A binder for this site on the DsbC family protein from Brenneria goodwinii faced a mixed chemical problem: covering a patch of aromatic and aliphatic side chains while accommodating the charged and polar groups around it. Burying hydrocarbon is generally favorable, but a polar group that loses its water usually needs a new partner.

Target sequence: MNALPLNLAIKITKGDGSRKLFVFEDPNCGYCKLLRKKIQNIDNVTIYTFMYNILNDTSWTLSRNILCAKHPDIAFEDWMVNEKQPETAPIDCKDPNKIVYELGKKMNITGTPTLFFVDGSSQQGVMEIDALEKKWQNIK

Starting minibinder, 77 residues: NNSPSPNAIRAYLIKLMAAVAAEDSEEFAKELAKILLKYGGELTEKDREIIELLAEFFGEDILKRVEEIIEEVKKEQ

The two are predicted to dock like this:
Amino acid sequence: MNALPLNLAIKITKGDGSRKLFVFEDPNCGYCKLLRKKIQNIDNVTIYTFMYNILNDTSWTLSRNILCAKHPDIAFEDWMVNEKQPETAPIDCKDPNKIVYELGKKMNITGTPTLFFVDGSSQQGVMEIDALEKKWQNIK
Amino acid sequence: NNSPSPNAIRAYLIKLMAAVAAEDSEEFAKELAKILLKYGGELTEKDREIIELLAEFFGEDILKRVEEIIEEVKKEQ
């Protein structure tokens, strides 16, 4: 067990990581893939991605493979942006998929992507970089 | 109105989730202590279930740390 990390979210840090973004995403969700492509060049943010498998059974397999990859952040972006299939997870992979699914259901998250901010506000759907920048300017 | 703002509780829940993702047990305990002190009697059953699910990532010692922080705050009042 201790050979594989059990992380609740995939963490991607860009620039100084000073702004925070929390996103529930399904790896088969087209709008989730669009979000990742649109925000590729965003800077100075830490993005926490919770893999929320609500579309179909292959979402669970994709999320497991990504979360148990040597570099989940790289495997995630490779899949979401370039459709590079992640390697099959080891048999002993202990992923957080059930926990994230229960969290999403308890938080009443009915679609992906769903974005959350540190002030507790949320946005369902894609946000452009300029909208994100304006949102962060107003959170202080 | 006796209910806390939905955004206020959600802000704390998001901070708890971030602390788990960062593996930062002290930050988790501090944030959990704050929500319990501010909104403890007003958390829904679902809120408590979310908190309990997240607390399991840090094991039994996290709840003891939370209690210590709460007691410290109460003594300063």

All structures and binding outcomes here were computed, and none was checked by experiment.

In the starting model, binder helix 1 lay across the target's strands, with I14, M17, A18 and A21 against aromatic rings. Binder helix 3 met the target's helical residues I99, L103 and K106. A script chose the swaps, and each design was built on and compared with the incumbent, meaning the best design so far.

The first design combined R10K and V20I, and its predicted interface was plausibly less stable. In helix 1, R10 had rested against target F116 and G120 and hydrogen bonded to the G120 backbone. Lysine still touched G120 but lost both the ring contact and the hydrogen bond, while I20 met target L8 just as valine had. I suspected the loss of arginine's flat guanidinium group, although the paired swaps left that unproven.

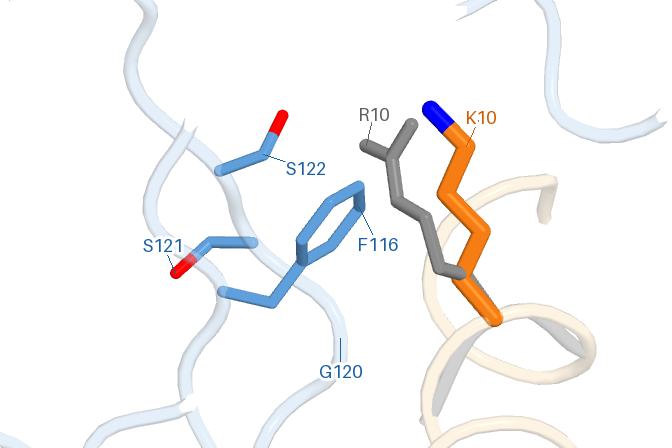
R10K near target F116 and G120, with the old side chain in gray, the new one in orange and target residues in blue. The close-ups each come from a single predicted structure, whose polar contacts are dashed; the description keeps to bonds found in a majority of the models.

If I had to sum up the prediction for R10L in a word, it would be worse. Leucine preserved the contacts with target F116 and G120, but its side chain could not donate a hydrogen bond to the backbone. Since this swap came alone, it suggested that hydrophobic contact was only part of what arginine supplied.

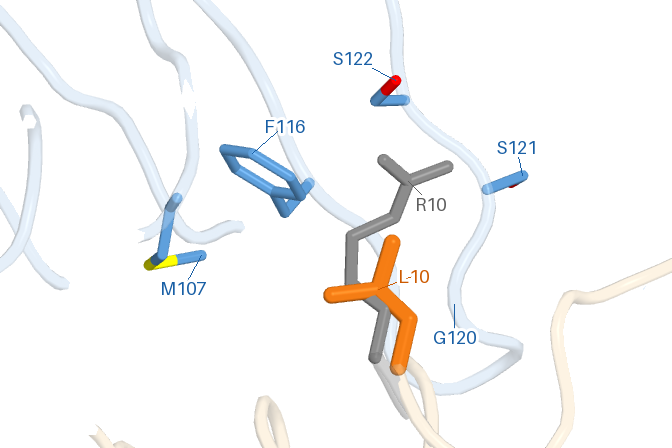
R10L beside target F116, G120 and S121.

According to the model, A11S with I50V likely diminished binding. S11 in helix 1 stayed against target D119 and added a hydrogen bond to the V118 backbone, while V50 in helix 3 still touched target L103 and K106. The contacts alone did not explain the decline. Possibly the smaller valine filled its space less well, or the new bond failed to repay the cost of stripping water from serine.

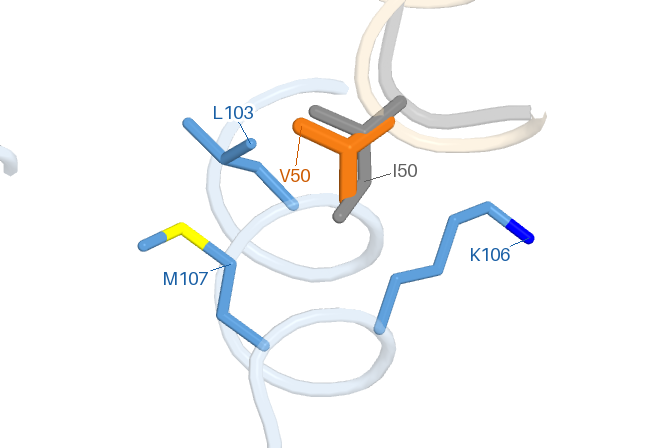
I50V alongside target L103, K106 and M107.

Judged against the incumbent, the predicted hold of E49D was neither firmer nor looser. This helix 3 residue formed a salt bridge with target K106 as either glutamate or aspartate. The flexible lysine apparently accommodated the shorter acid, but with nothing gained, E49 stayed.

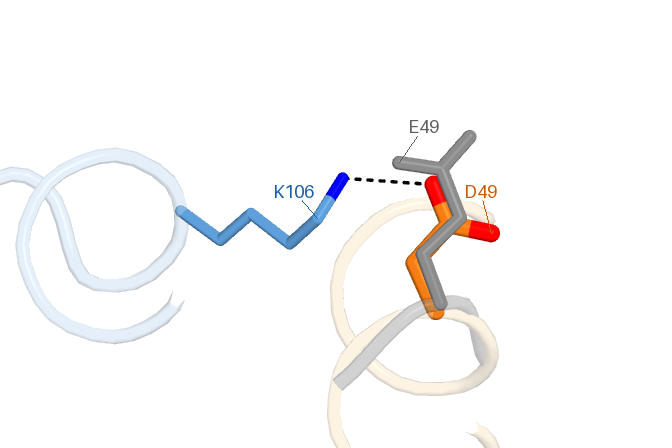
E49D next to target K106.

The design carrying A11M and I14M came out as a weaker predicted hit than the incumbent. M11 still met target D119, and M14 still lay against target F22 and F116, but binder N7 lost touch with target G120. Extra bulk at 11 may have nudged the start of helix 1, or flexible methionine may have suited the rings less well than isoleucine. The pair did not separate those explanations.

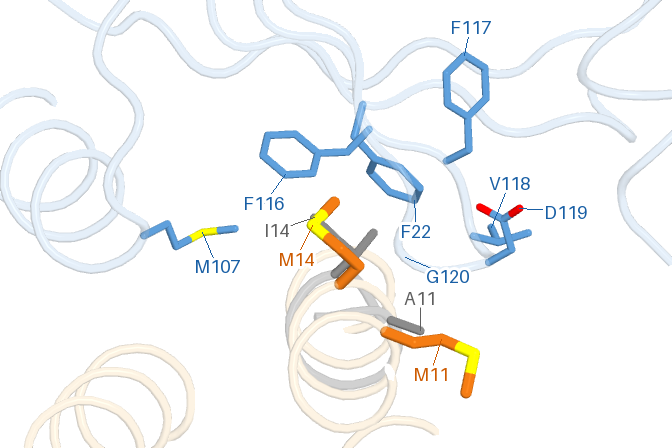
A11M and I14M among target F22, F116, D119 and G120.

For A11Y, the direction of predicted binding was steeply downward. Alanine had sat against D119 in a target loop, whereas the tyrosine variant could not be placed reliably on the target, leaving no new contacts to interpret. My inference was that a large ring did not fit where the helix passed so close to that loop.

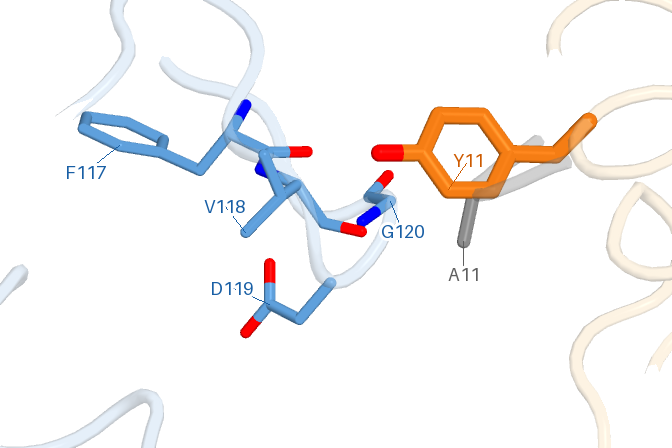
A11Y laid onto the earlier design's pose, near target V118, D119 and G120.

After L53Y, the modelled interface was plausibly less stable. Leucine in helix 3 had spanned target I99 and L103; tyrosine kept I99 but exchanged L103 for L6. Elsewhere, binder N7 left target G120, R10 lost its backbone hydrogen bond, and E49 lost its close packing with target K106. Such scattered losses suggested that accommodating the ring shifted the whole binder.

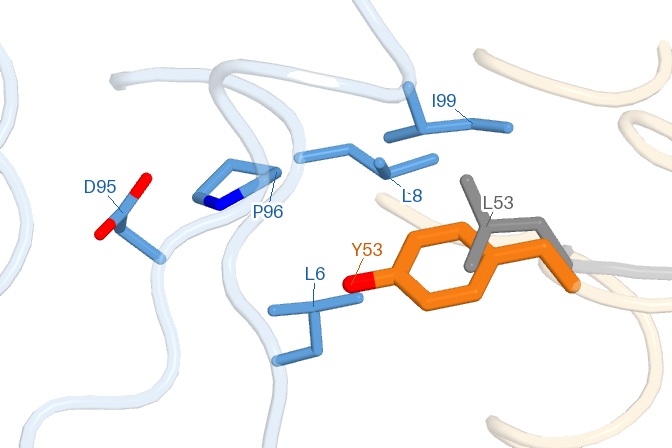
L53Y near target L6, L8 and I99, with the old binder laid onto the new pose.

In a word, the computed result for A21G with E49K was worse. A21 in helix 1 had pressed its methyl group against target Y48, while glycine only grazed target N7. K49 gave up the salt bridge and put a positive charge near target K106. Binder R10 also lost its contacts, although I14 and K15 picked up new ones. Either swap could reasonably have hurt, through lost packing and helix stability or through charge repulsion.

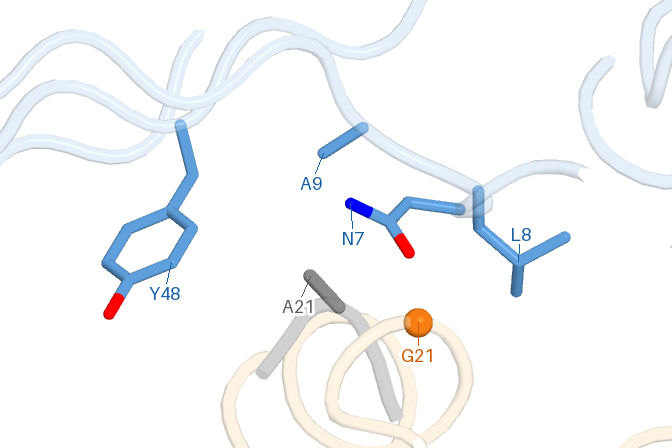
A21G beside target N7 and Y48.

From what the model said, L54F likely diminished binding by a large margin. Phenylalanine met target L103 from helix 3, as leucine had, but helix 1 changed its contacts: binder R10 gained a hydrogen bond to target S122, I14 reached target F117 and G120, and binder N7 lost G120. I read this as a bulky ring possibly forcing a poorer overall fit, despite the added contacts.

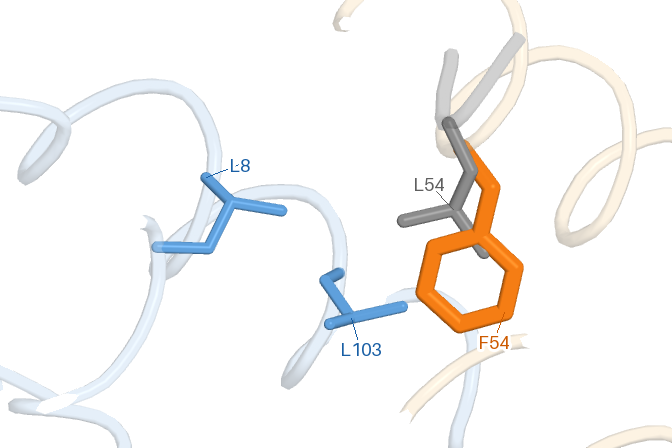
L54F with target L8 and L103.

Compared with the incumbent, L43I had a looser predicted hold. This binder loop position made no consistent contact with the target before or after the swap. Binder L53 gained target E102 and binder N7 lost target G120, which did not clearly account for the result. An indirect effect of isoleucine's branching on the loop's shape was one possibility.

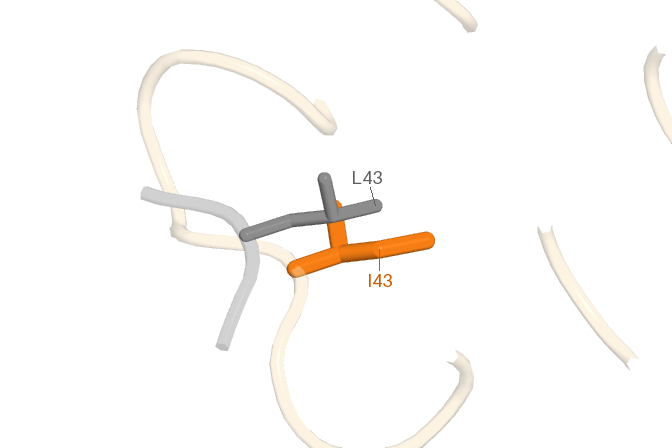
L43I in the binder, with no target residue close enough to be drawn.

The binder with E23R was a comparable hit to the incumbent in the prediction. Glutamate in this loop had only brushed target N7, whereas arginine hydrogen bonded to it and to the target P5 backbone, and leaned on L6. Binder L53 also gained target E102, while binder N7 lost G120. The new bonds may have merely repaid the cost of immobilizing a long, well hydrated side chain, and the starting design remained the incumbent.

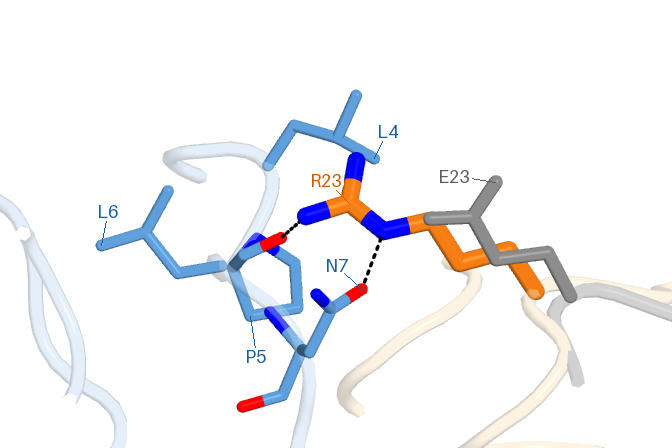
E23R alongside target P5, L6 and N7.

With I14L and L53I together, predicted binding moved upward. L14 touched the same target rings as before, F22 and F116. At 53, isoleucine kept target L103 and exchanged I99 for K106. Both swaps moved a branch point without changing size or hydrophobicity, so a better shape match seemed the likely reason, though neither could be credited alone. Both were carried forward in the new incumbent.

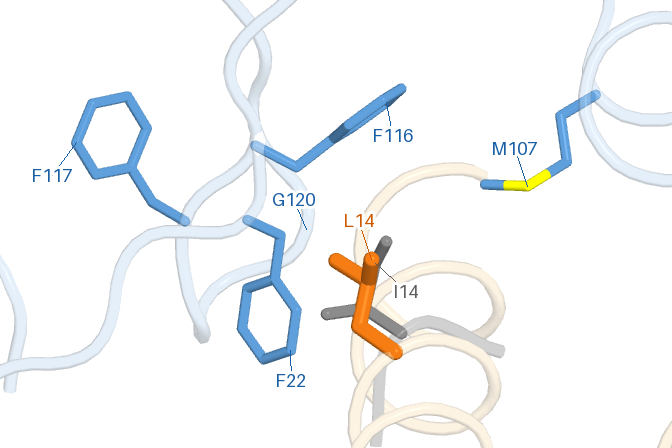
I14L among target F22, M107 and F116.

Adding A22N gave a modelled interface that was plausibly more stable. Alanine at this end of helix 1 had had no lasting partner on the target. Asparagine hydrogen bonded to target K11 and Y48 and also nestled against the tyrosine. Its short amide, able to donate and accept hydrogen bonds, probably suited these polar groups at little cost in flexibility. This design became the incumbent.

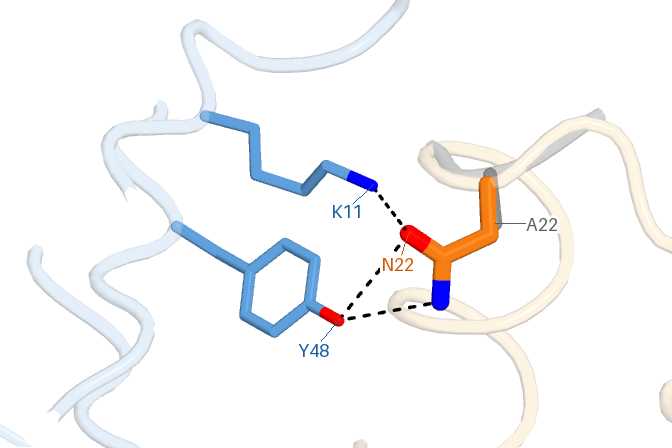
A22N beside target K11 and Y48.

My word for the prediction on A21R with F57Y was neutral. R21 retained target Y48, reached target N7, A9 and K11, and hydrogen bonded to the A9 backbone. In helix 3, Y57 kept target L8 and I99 but touched L4 instead of P5. Meanwhile, binder N22 stopped resting against Y48. Gains and losses may have cancelled, and neither swap was kept.

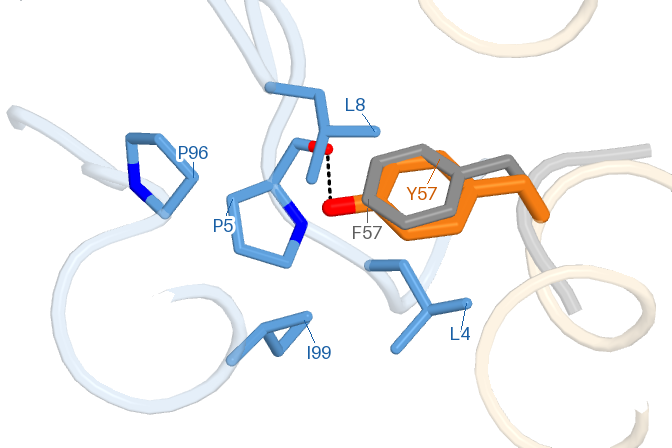
F57Y near target L4, P5, L8 and I99.

The model indicated that R10L with L14I likely weakened binding. L10 stayed against target F116 and G120 but again lacked the backbone hydrogen bond, while the restored I14 still met target F22 and F116. Because R10L had already done worse alone, this design could not establish whether leucine was preferable at 14.

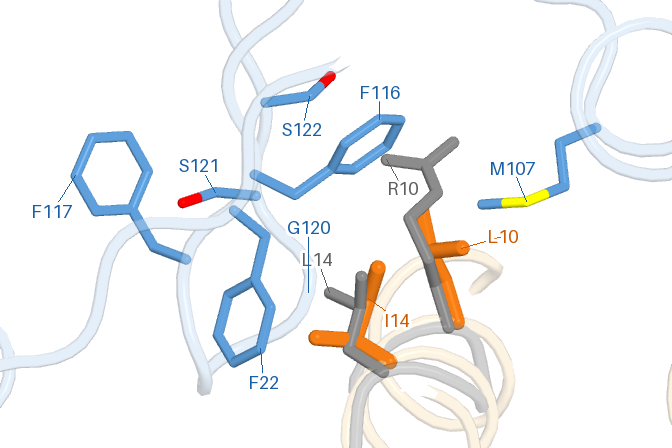
R10L and L14I with target F22, F116 and G120.

Set against the incumbent, S3L with M17A had a far looser predicted hold. Binder loop position 3 had no regular target partner in either form. M17, however, had extended from helix 1 to target F24, F50 and M107, and alanine reached only F50. Binder L54 also lost target L103, although E23 gained a hydrogen bond to target N7. A gap in the hydrophobic center was the likeliest explanation, with the caveat that M17A was never tried alone.

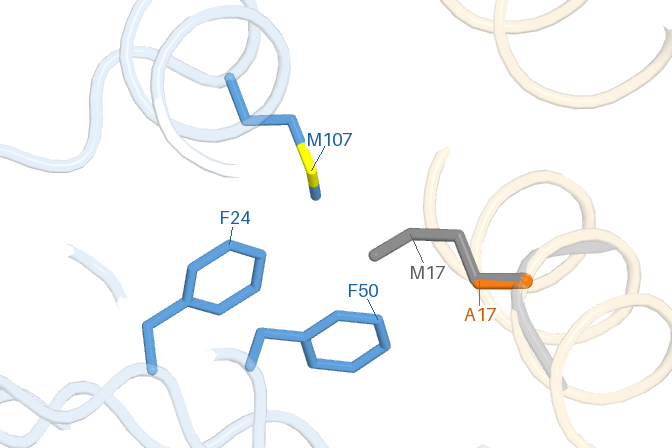
M17A among target F24, F50 and M107.

The best design overall carried I14L, A22N and L53I. It was predicted to be far better than the start, and its interface was modelled with confidence.

Final sequence: NNSPSPNAIRAYLLKLMAAVANEDSEEFAKELAKILLKYGGELTEKDREIIEILAEFFGEDILKRVEEIIEEVKKEQ

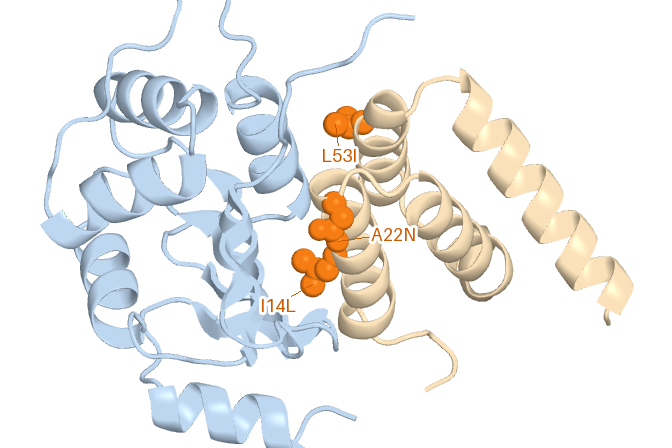
The whole final complex, with the target in pale blue, the binder in pale orange and the side chains changed by I14L, A22N and L53I as orange spheres.

Taken together, the predictions favored a closely fitted hydrophobic center. On binder helix 1, that meant L14 against target F22 and F116, and a long nonpolar side chain at 17 reaching target F24, F50 and M107. On helix 3, it meant aliphatic I50, I53 and L54 around target L103, with aromatic F57 over target L8 and I99. Alanine remained the preferred residue at binder position 11, beside the target loop.

Around that center, the predictions favored specific polar partners: arginine at 10 for target F116 and the G120 backbone, asparagine at 22 for target K11 and Y48, and either acid at 49 for target K106. They argued against aromatic rings at 11, 53 and 54, leucine at 10 and isoleucine at 43. Less directly, because those swaps came in pairs, they also discouraged shortening M17, placing glycine at 21 or reversing the charge at 49. Extra hydrogen bonds from arginine at 21 or 23 brought no predicted advantage in the designs tried.